# Binding an arginine-rich face of VapC9

Arginine is a complicated partner. Its tip is positively charged and donates hydrogen bonds, while its carbon stem can pack against nonpolar groups. This site on the VapC9 PIN-like domain-containing protein from Nitrosopumilaceae mixes several arginines with glutamates and a small hydrophobic patch, so a binder has to negotiate both charges and a greasy surface at close quarters.

Every structure and outcome here is a computer prediction, and none has been measured at the bench.

The target sequence: MARVVCDTSFLIHLATRRIHNIDSLEAEVGQVRFAVPLQVVSELRGLRRDPARSAGAGAALERAAPMERIKIPGDTADGALAAHAGSGVIIATMDRGLKRRVREAGGSVMSFHGDRIVLETH

The starting design, a 68-residue minibinder: NKELAEFLQSFLKDFAKPLAGMKDTVKELKRLNKKNPAASKVLFAFEDFYLDAVAFQSFVKQQFQEAQ

The two are predicted to dock like this:
């Protein structure tokens, strides 16, 4: 079983795209269990009020609703996620800056490459 | 724990219908919001309430699995 903690960018992507490879991903990494930080939920609620971002943020909130909600320390979602990165925790993000910070902390990154979810091991 | 598991299972059974009703209310508020954007405050407040209830249901399901 792989615990995957999602950021805002990943959830919007997950909610707005058709995923081709969830079965093969789980064959590679075991059952995937997504979790969403409370700060990410708050960020998505804010983005929903912006007309340009509202549809994507709304879809992400719906997709994330059944996910485990977790508390992580920190004032910002990116900072909190980077500090949470470590052995046994996968950070799901589309943000190249956050990917770099997670890898520097010794963590693993999951991301979209096209319509496929990929575990980007280092 | 069998007694806790039975309580949580009963709760999940009882919670399903109210949750479905909240989902229907969200759908209606989305329809009204398309016609009148003044509905957006009510829609977003109630949708947040509904999505929190969905998250709670998921939490209870997890606790039920652990109590078995």
């Amino acid at each position: 079983m792989a615990r995957v903690v999602c950021d805002t960018s990943f959830l919007i992507h997950l909610a707005t795209r058709r995923i081709h490879n969830i079965d093969s991903l789980e064959a590679e990494v075991g059952q995937v269990r997504f979790a969403v930080p409370l700060q990410v939920v708050s960020e998505l609620r804010g983005l929903r009020r912006d007309p340009a971002r509202s549809a994507g943020a709304g879809a992400a909130l719906e997709r994330a609703a059944p996910m485990e909600r977790i508390k992580i320390p920190g004032d910002t979602a990116d900072g909190a996620l980077a500090a949470h990165a470590g052995s046994g925790v996968i950070i799901a993000t589309m943000d190249r800056g956050l990917k770099r910070r997670v890898r520097e902390a010794g963590g693993s990154v999951m991301s979209f490459h096209g319509d496929r979810i990929v575990l980007e091991t280092h | 724990n069998k007694e806790l598991a039975e309580f949580l299972q009963s709760f999940l059974k009882d919670f399903a219908k109210p949750l479905a009703g909240m989902k229907d209310t969200v759908k209606e508020l989305k329809r009204l919001n398309k016609k009148n954007p003044a509905a957006s405050k009510v829609l977003f407040a109630f949708e947040d309430f509904y999505l929190d209830a969905v998250a709670f249901q998921s939490f209870v399901k997890q606790q039920f699995q652990e109590a078995q």

The binder lays helix 2 across the site, with helix 1 alongside. Each round makes one or more substitutions in the current lead, the best design so far, and compares the result with it.

## The middle of helix 2

Do we get a better binder by changing phenylalanine 44 to lysine, glutamate 47 to lysine, aspartate 48 to threonine and valine 54 to threonine? Phe44 rests on the target's Arg48, Glu47 forms a salt bridge with that arginine, Asp48 bridges to target Arg45 and Arg48, and Val54 touches target Ala65 and Pro66. No, predicted binding is far poorer, and the variant has no reliable docked position. Trading acids for positive and neutral groups probably clashes with the arginines, though no single substitution can be blamed.

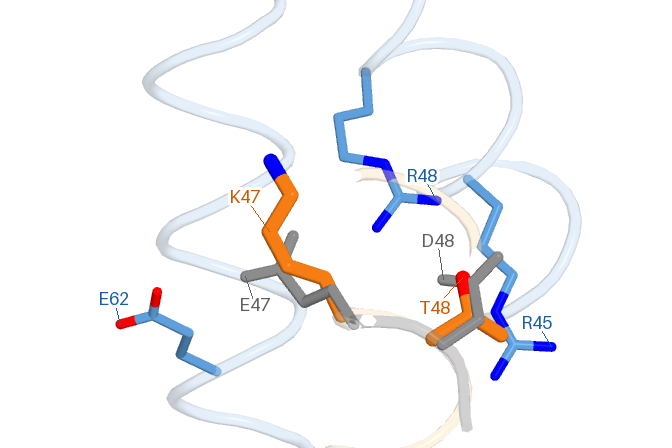
Glutamate 47 to lysine and aspartate 48 to threonine, overlaid on the earlier pose near target Arg45, Arg48 and Glu62, with old side chains gray, new ones orange and target residues blue. The close-ups each come from a single predicted structure, whose polar contacts are dashed; the text follows the consensus of the predictions, so the two can differ.

Can the binder take lysine 23 to glutamate, valine 26 to arginine, alanine 45 to lysine and alanine 55 to aspartate without losing affinity? Only Ala55 has a steady contact, against the target's Arg69. No, predicted affinity drops sharply, and the placement becomes uncertain. Aspartate might crowd a snug spot, or the other substitutions might disturb the binder's fold.

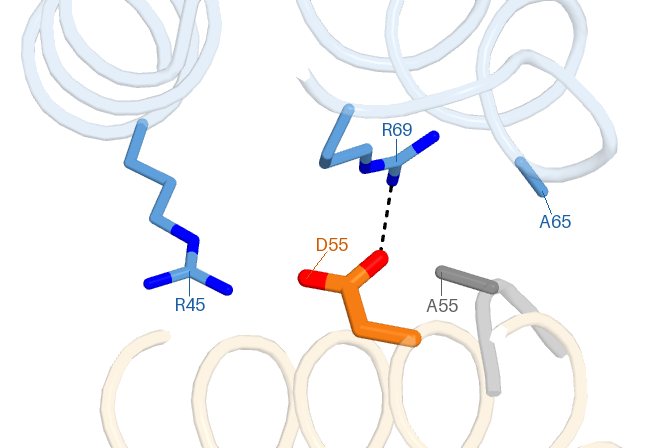
Alanine 55 to aspartate, with target Arg45, Ala65 and Arg69.

Would aspartate 52 to asparagine weaken or strengthen binding? Asp52 forms salt bridges with the target's Arg45 and Arg69. It weakens predicted binding, and no convincing complex emerges. Asparagine has nearly the same shape but is neutral, which suggests that the charge matters here.

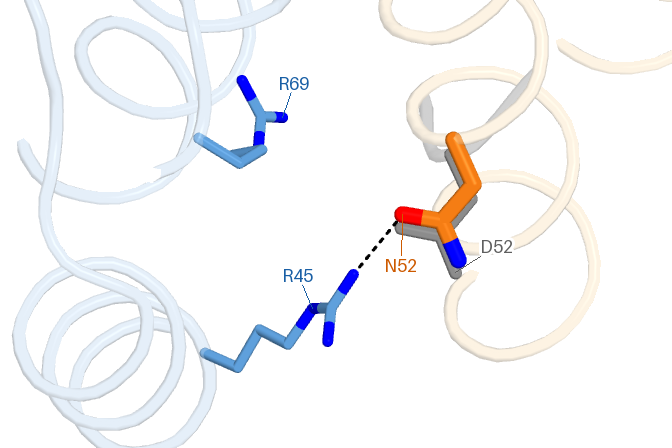
Aspartate 52 to asparagine, beside target Arg45 and Arg69.

Does aspartate 48 to glutamate improve on the current lead? The binder's Asp48 lies against target Arg45 and pairs with both it and Arg48. No, the designs are predicted to be on par. Glu48 keeps the packing against Arg45 but loses the salt bridges, while the binder's Leu51 picks up a contact with target Glu62. Those bridges appear dispensable in this setting. The starting design stays in place.

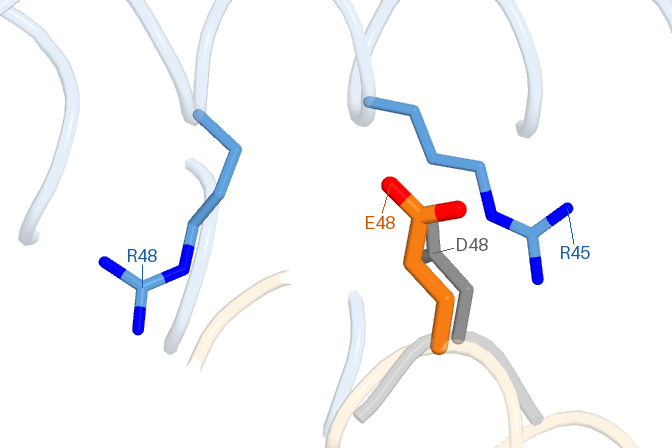
Aspartate 48 to glutamate, near target Arg45 and Arg48.

## The hydrophobic patch and its charged neighbors

Is leucine 51 to alanine tolerated? Leu51 covers the target's Leu61 and Ala65. No, there is a large predicted loss of affinity, with no dependable binding arrangement. A lone methyl group probably cannot reach across the patch, leaving a gap where the leucine excluded water.

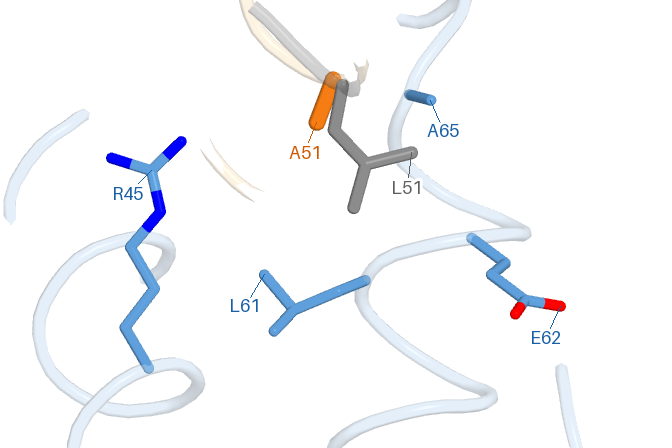
Leucine 51 to alanine, among target Arg45, Leu61, Glu62 and Ala65.

What would glutamate 47 to lysine do on its own? Glu47 pairs with the target's Arg48 but also sits near the like-charged target Glu62, so either charge has an argument in its favor. Predicted binding is far worse, and the docking is unresolved. Repulsion from Arg48 seems to outweigh any attraction to Glu62. This substitution alone could account for the first round's result.

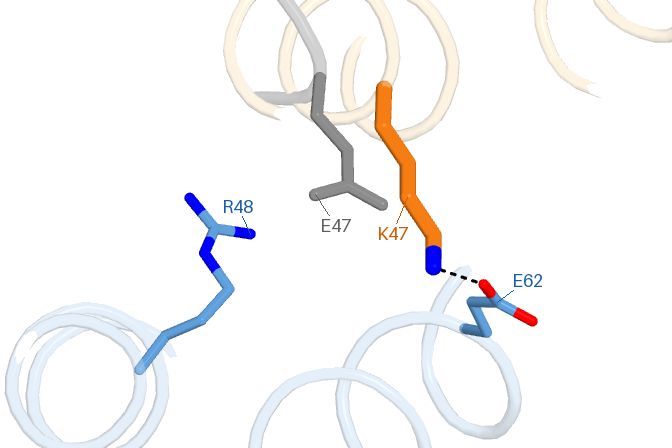
Glutamate 47 to lysine, near target Arg48 and Glu62.

Is the binder stronger with phenylalanine 44 changed to leucine? The Phe44 ring leans on the target's Arg48. No, predicted binding is about the same. Leu44 touches the same arginine, so a branched hydrocarbon can apparently stand in for the ring at this contact. The current lead keeps phenylalanine.

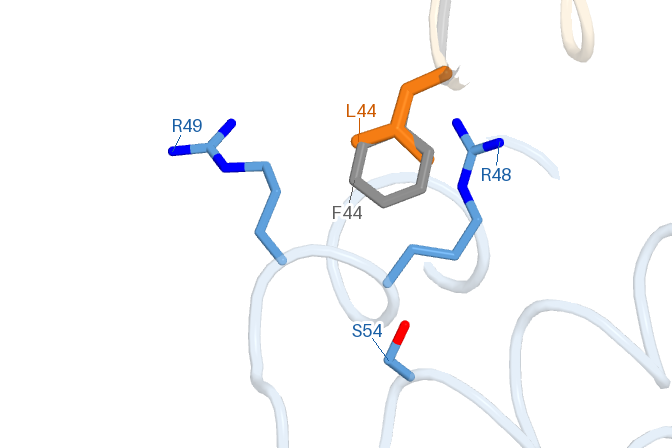
Phenylalanine 44 to leucine, with target Arg48, Arg49 and Ser54.

Does affinity survive lysine 30 to tyrosine? Lys30 reaches from helix 1 to form a salt bridge with the target's Glu62. No, predicted affinity falls steeply, and the binder finds no clear seat. Tyrosine both removes a charge and adds a rigid, bulky ring that may fit badly, and this round cannot separate the effects.

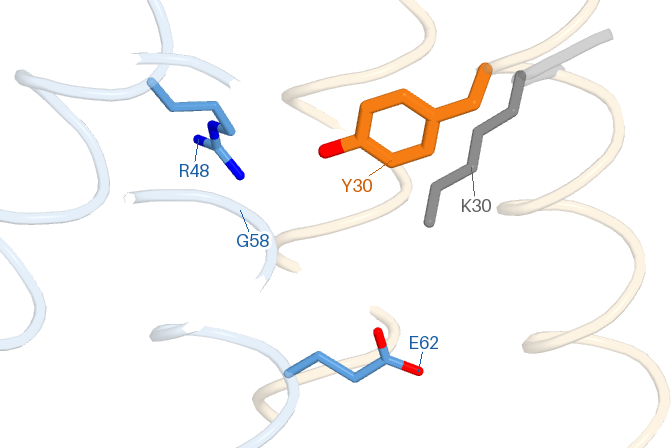
Lysine 30 to tyrosine, near target Arg48, Gly58 and Glu62.

## Along helix 2 and the connecting loop

Would glutamine 62 to arginine hurt or help? The binder's Gln62, toward the end of helix 2, only grazes the target's Arg33. It helps predicted binding, and the variant becomes the current lead. Arg62 lies against target Glu68, although it also brings its charge near Arg33. No salt bridge appears, but a long positive side chain beside an acid plausibly gains more than the repulsion costs.

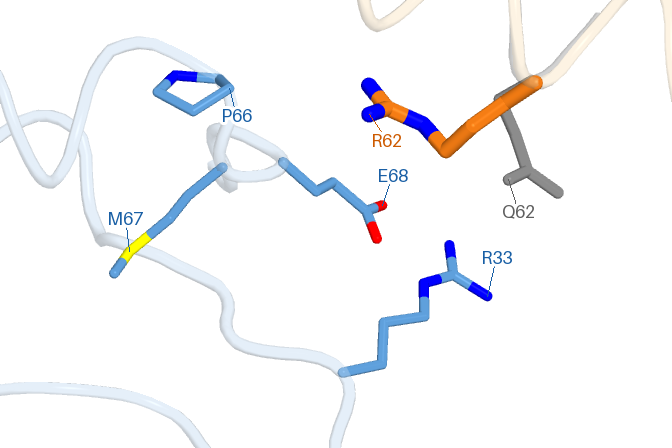
Glutamine 62 to arginine, with target Arg33, Pro66, Met67 and Glu68.

Does asparagine 36 to aspartate make a better binder? Asn36 sits in the loop between the binder's helices and makes no lasting contact with the target. No, the prediction is essentially unchanged, and the substitution is not kept. Asp36 also stays clear of the target, probably too far away for its charge to matter.

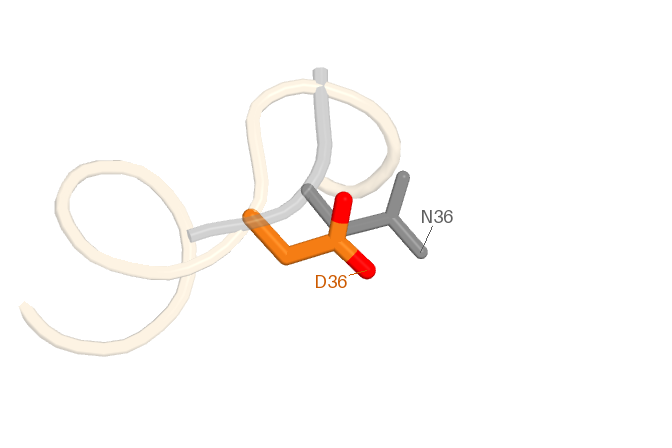
Asparagine 36 to aspartate, with no target residue close enough to draw.

Can the current lead absorb asparagine 1 to glutamine, leucine 51 to glutamate, alanine 55 to serine and phenylalanine 64 to histidine? Leu51 now touches the target's Leu61, Glu62 and Ala65, and Ala55 touches target Arg69, while Asn1 and Phe64 have no steady partners there. No, predicted affinity is much lower, and the complex is poorly defined. Glu51 is the natural suspect, since it would put an acid on a nonpolar patch next to another acid, but it is not tested alone.

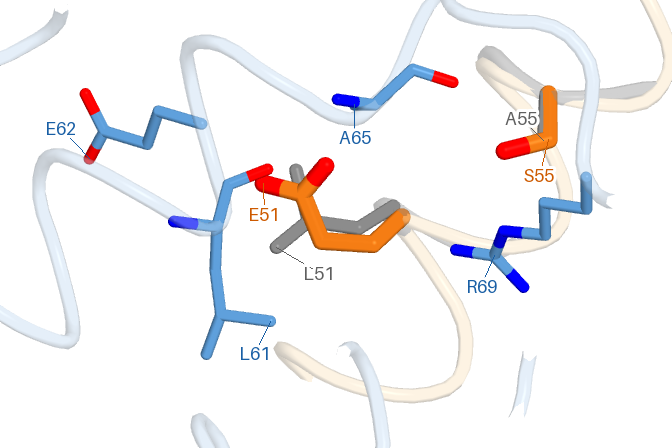
Leucine 51 to glutamate and alanine 55 to serine, overlaid on the earlier pose with target Leu61, Glu62, Ala65 and Arg69.

## The arginine-rich helix and the neighboring strands

Which way does lysine 30 to methionine move binding? The binder's Lys30 still pairs with the target's Glu62. Predicted binding improves, and this becomes the current lead. Met30 merely brushes target Arg48, but other contacts shift. The binder's Asp48 swaps its salt bridge from target Arg48 to Arg49 and gains a backbone hydrogen bond with Arg45, while its Glu47 no longer crowds target Glu62.

A slim, neutral side chain may let the binder settle more comfortably. Since methionine also gives up the lysine's salt bridge, tyrosine's earlier trouble was more likely its shape.

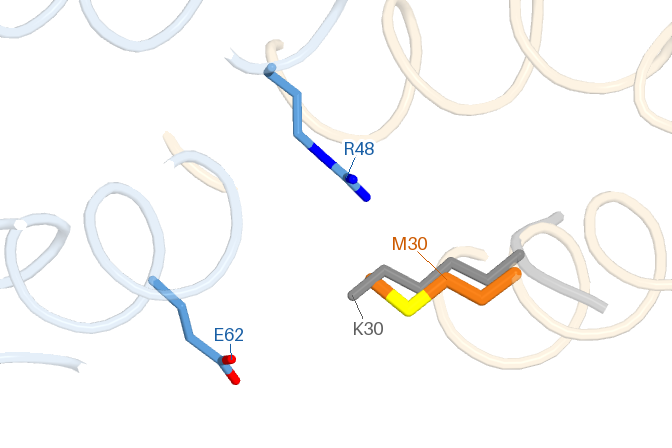
Lysine 30 to methionine, near target Arg48 and Glu62.

Is phenylalanine 44 to methionine an upgrade? In the current lead, Phe44 spans the target's Arg48 and Arg49. No, it is predicted to bind far more weakly. Met44 touches only Arg48, and the binder's Asp48 loses its salt bridge to Arg49. Leucine was tolerated in an earlier design that did not engage Arg49, so the ring may matter more in this arrangement, or methionine may simply be too flexible.

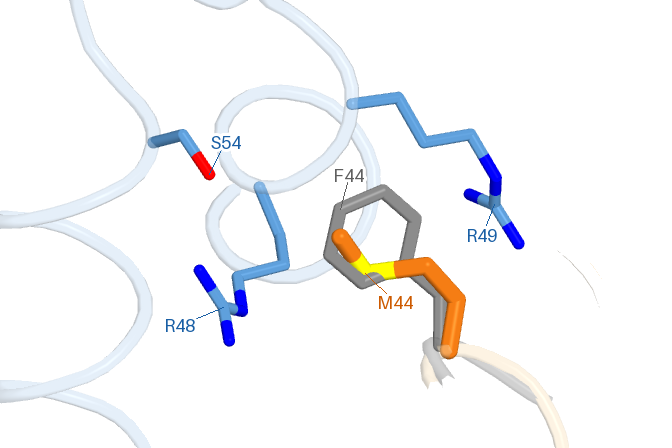
Phenylalanine 44 to methionine, with target Arg48, Arg49 and Ser54.

Is changing arginine 62 back to glutamine harmless with Met30 in place? The binder's Arg62 rests against the target's Glu68. No, predicted affinity drops heavily, and the docking becomes unreliable. The design may depend more on this contact now that the salt bridge from helix 1 is gone.

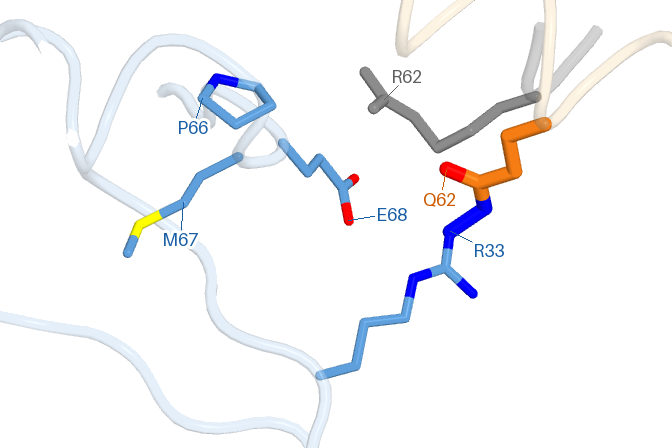
Arginine 62 to glutamine, with target Arg33, Pro66, Met67 and Glu68.

Would aspartate 48 to glycine loosen or tighten binding? The binder's Asp48 packs against target Arg45, shares a backbone hydrogen bond with it, and forms salt bridges with Arg45 and Arg49. Predicted binding becomes much looser. Only the backbone hydrogen bond remains. Glutamate did without salt bridges earlier, so the lost packing and glycine's tendency to destabilize helices may matter as much as the charge.

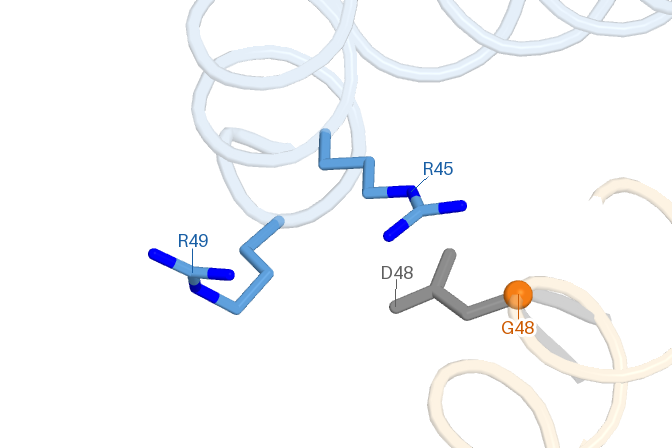
Aspartate 48 to glycine, near target Arg45 and Arg49.

Does the binder gain from alanine 38 to glutamate, serine 40 to glutamine, phenylalanine 44 to tyrosine and alanine 55 to serine? Ala38 and Ser40 have no steady target contacts, Phe44 lies on the target's Arg48 and Arg49, and Ala55 meets target Arg69. Yes, predicted binding is better, and all four carry forward into the current lead.

Tyr44 and Ser55 keep the old packing and add hydrogen bonds, to target Ser54 and Arg69 respectively. The binder's Lys27 also gains a salt bridge with target Glu62, while Glu38 and Gln40 remain without partners. The added hydroxyls offer an appealing explanation, but the credit belongs to the set.

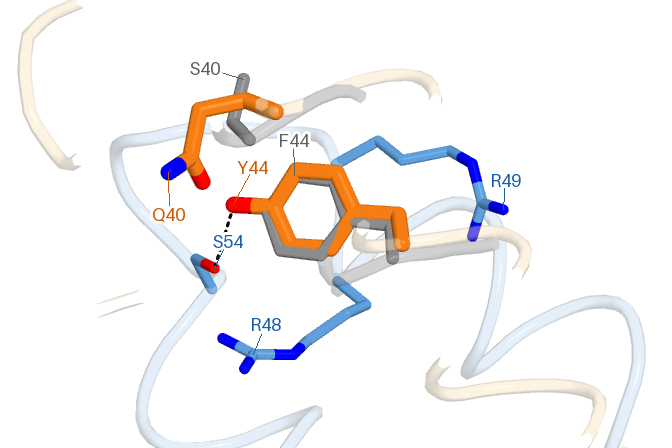
Phenylalanine 44 to tyrosine and serine 40 to glutamine, with target Arg48, Arg49 and Ser54.

Does affinity hold with arginine 62 changed to phenylalanine? The binder's Arg62 touches target Glu68 and sits near the like-charged Arg33. No, predicted affinity is far lower. Phe62 packs against both target residues and removes the repulsion, so the contacts alone do not explain the loss. Taken with glutamine, the result suggests that this position prefers a positive charge.

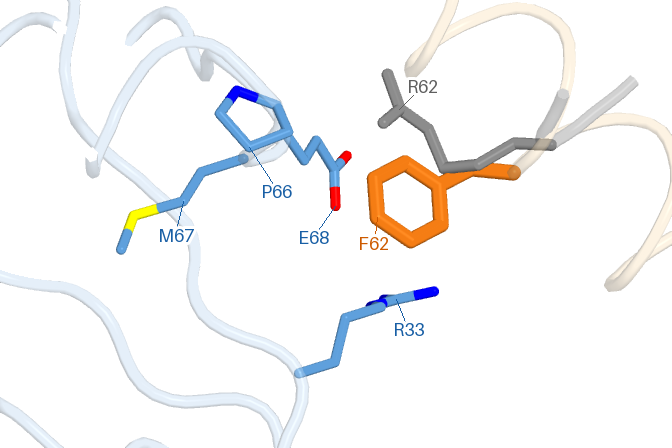
Arginine 62 to phenylalanine, with target Arg33, Pro66, Met67 and Glu68.

## The interface as a whole

The best design overall carries Met30, Glu38, Gln40, Tyr44, Ser55 and Arg62. It is predicted to bind far better than the starting design, with a confidently modelled interface.

Its sequence: NKELAEFLQSFLKDFAKPLAGMKDTVKELMRLNKKNPEAQKVLYAFEDFYLDAVSFQSFVKRQFQEAQ

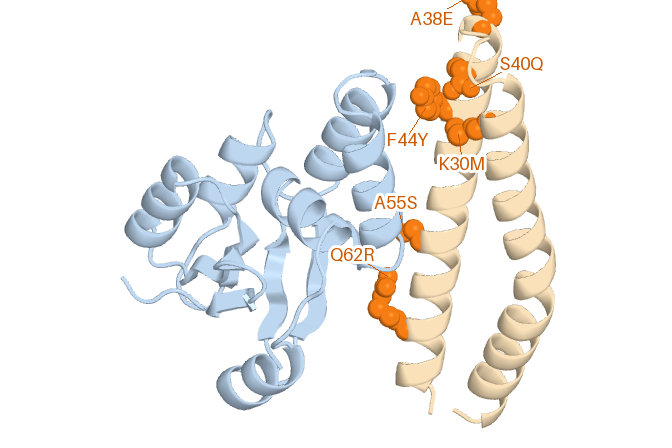
The final complex, with the target pale blue, the binder pale orange and side chains that differ from the start as orange spheres.

The predictions favor a helix that answers the target's arginines with acids: Glu47 for Arg48, Asp52 for Arg45 and Arg69, and Asp48 for Arg45 and Arg49, though glutamate served equally at position 48 in the starting design. Among these acids, the binder's Leu51 supplies nonpolar bulk over target Leu61 and Ala65. Its Val54 adds packing on Ala65, and its Ser58 hydrogen bonds to the backbone of target Pro66, though neither was varied alone.

On the flanks, the predictions favor an aromatic ring at binder position 44 across target Arg48 and Arg49, a flexible neutral side chain at 30, and arginine at 62 beside target Glu68. Hydroxyls at 44 and 55 are promising, with support only as part of a group.

The choices they warn against are a positive charge at binder position 47, neutralizing 52, shrinking 51, glycine at 48, a bulky ring at 30, methionine at 44, and glutamine or phenylalanine at 62.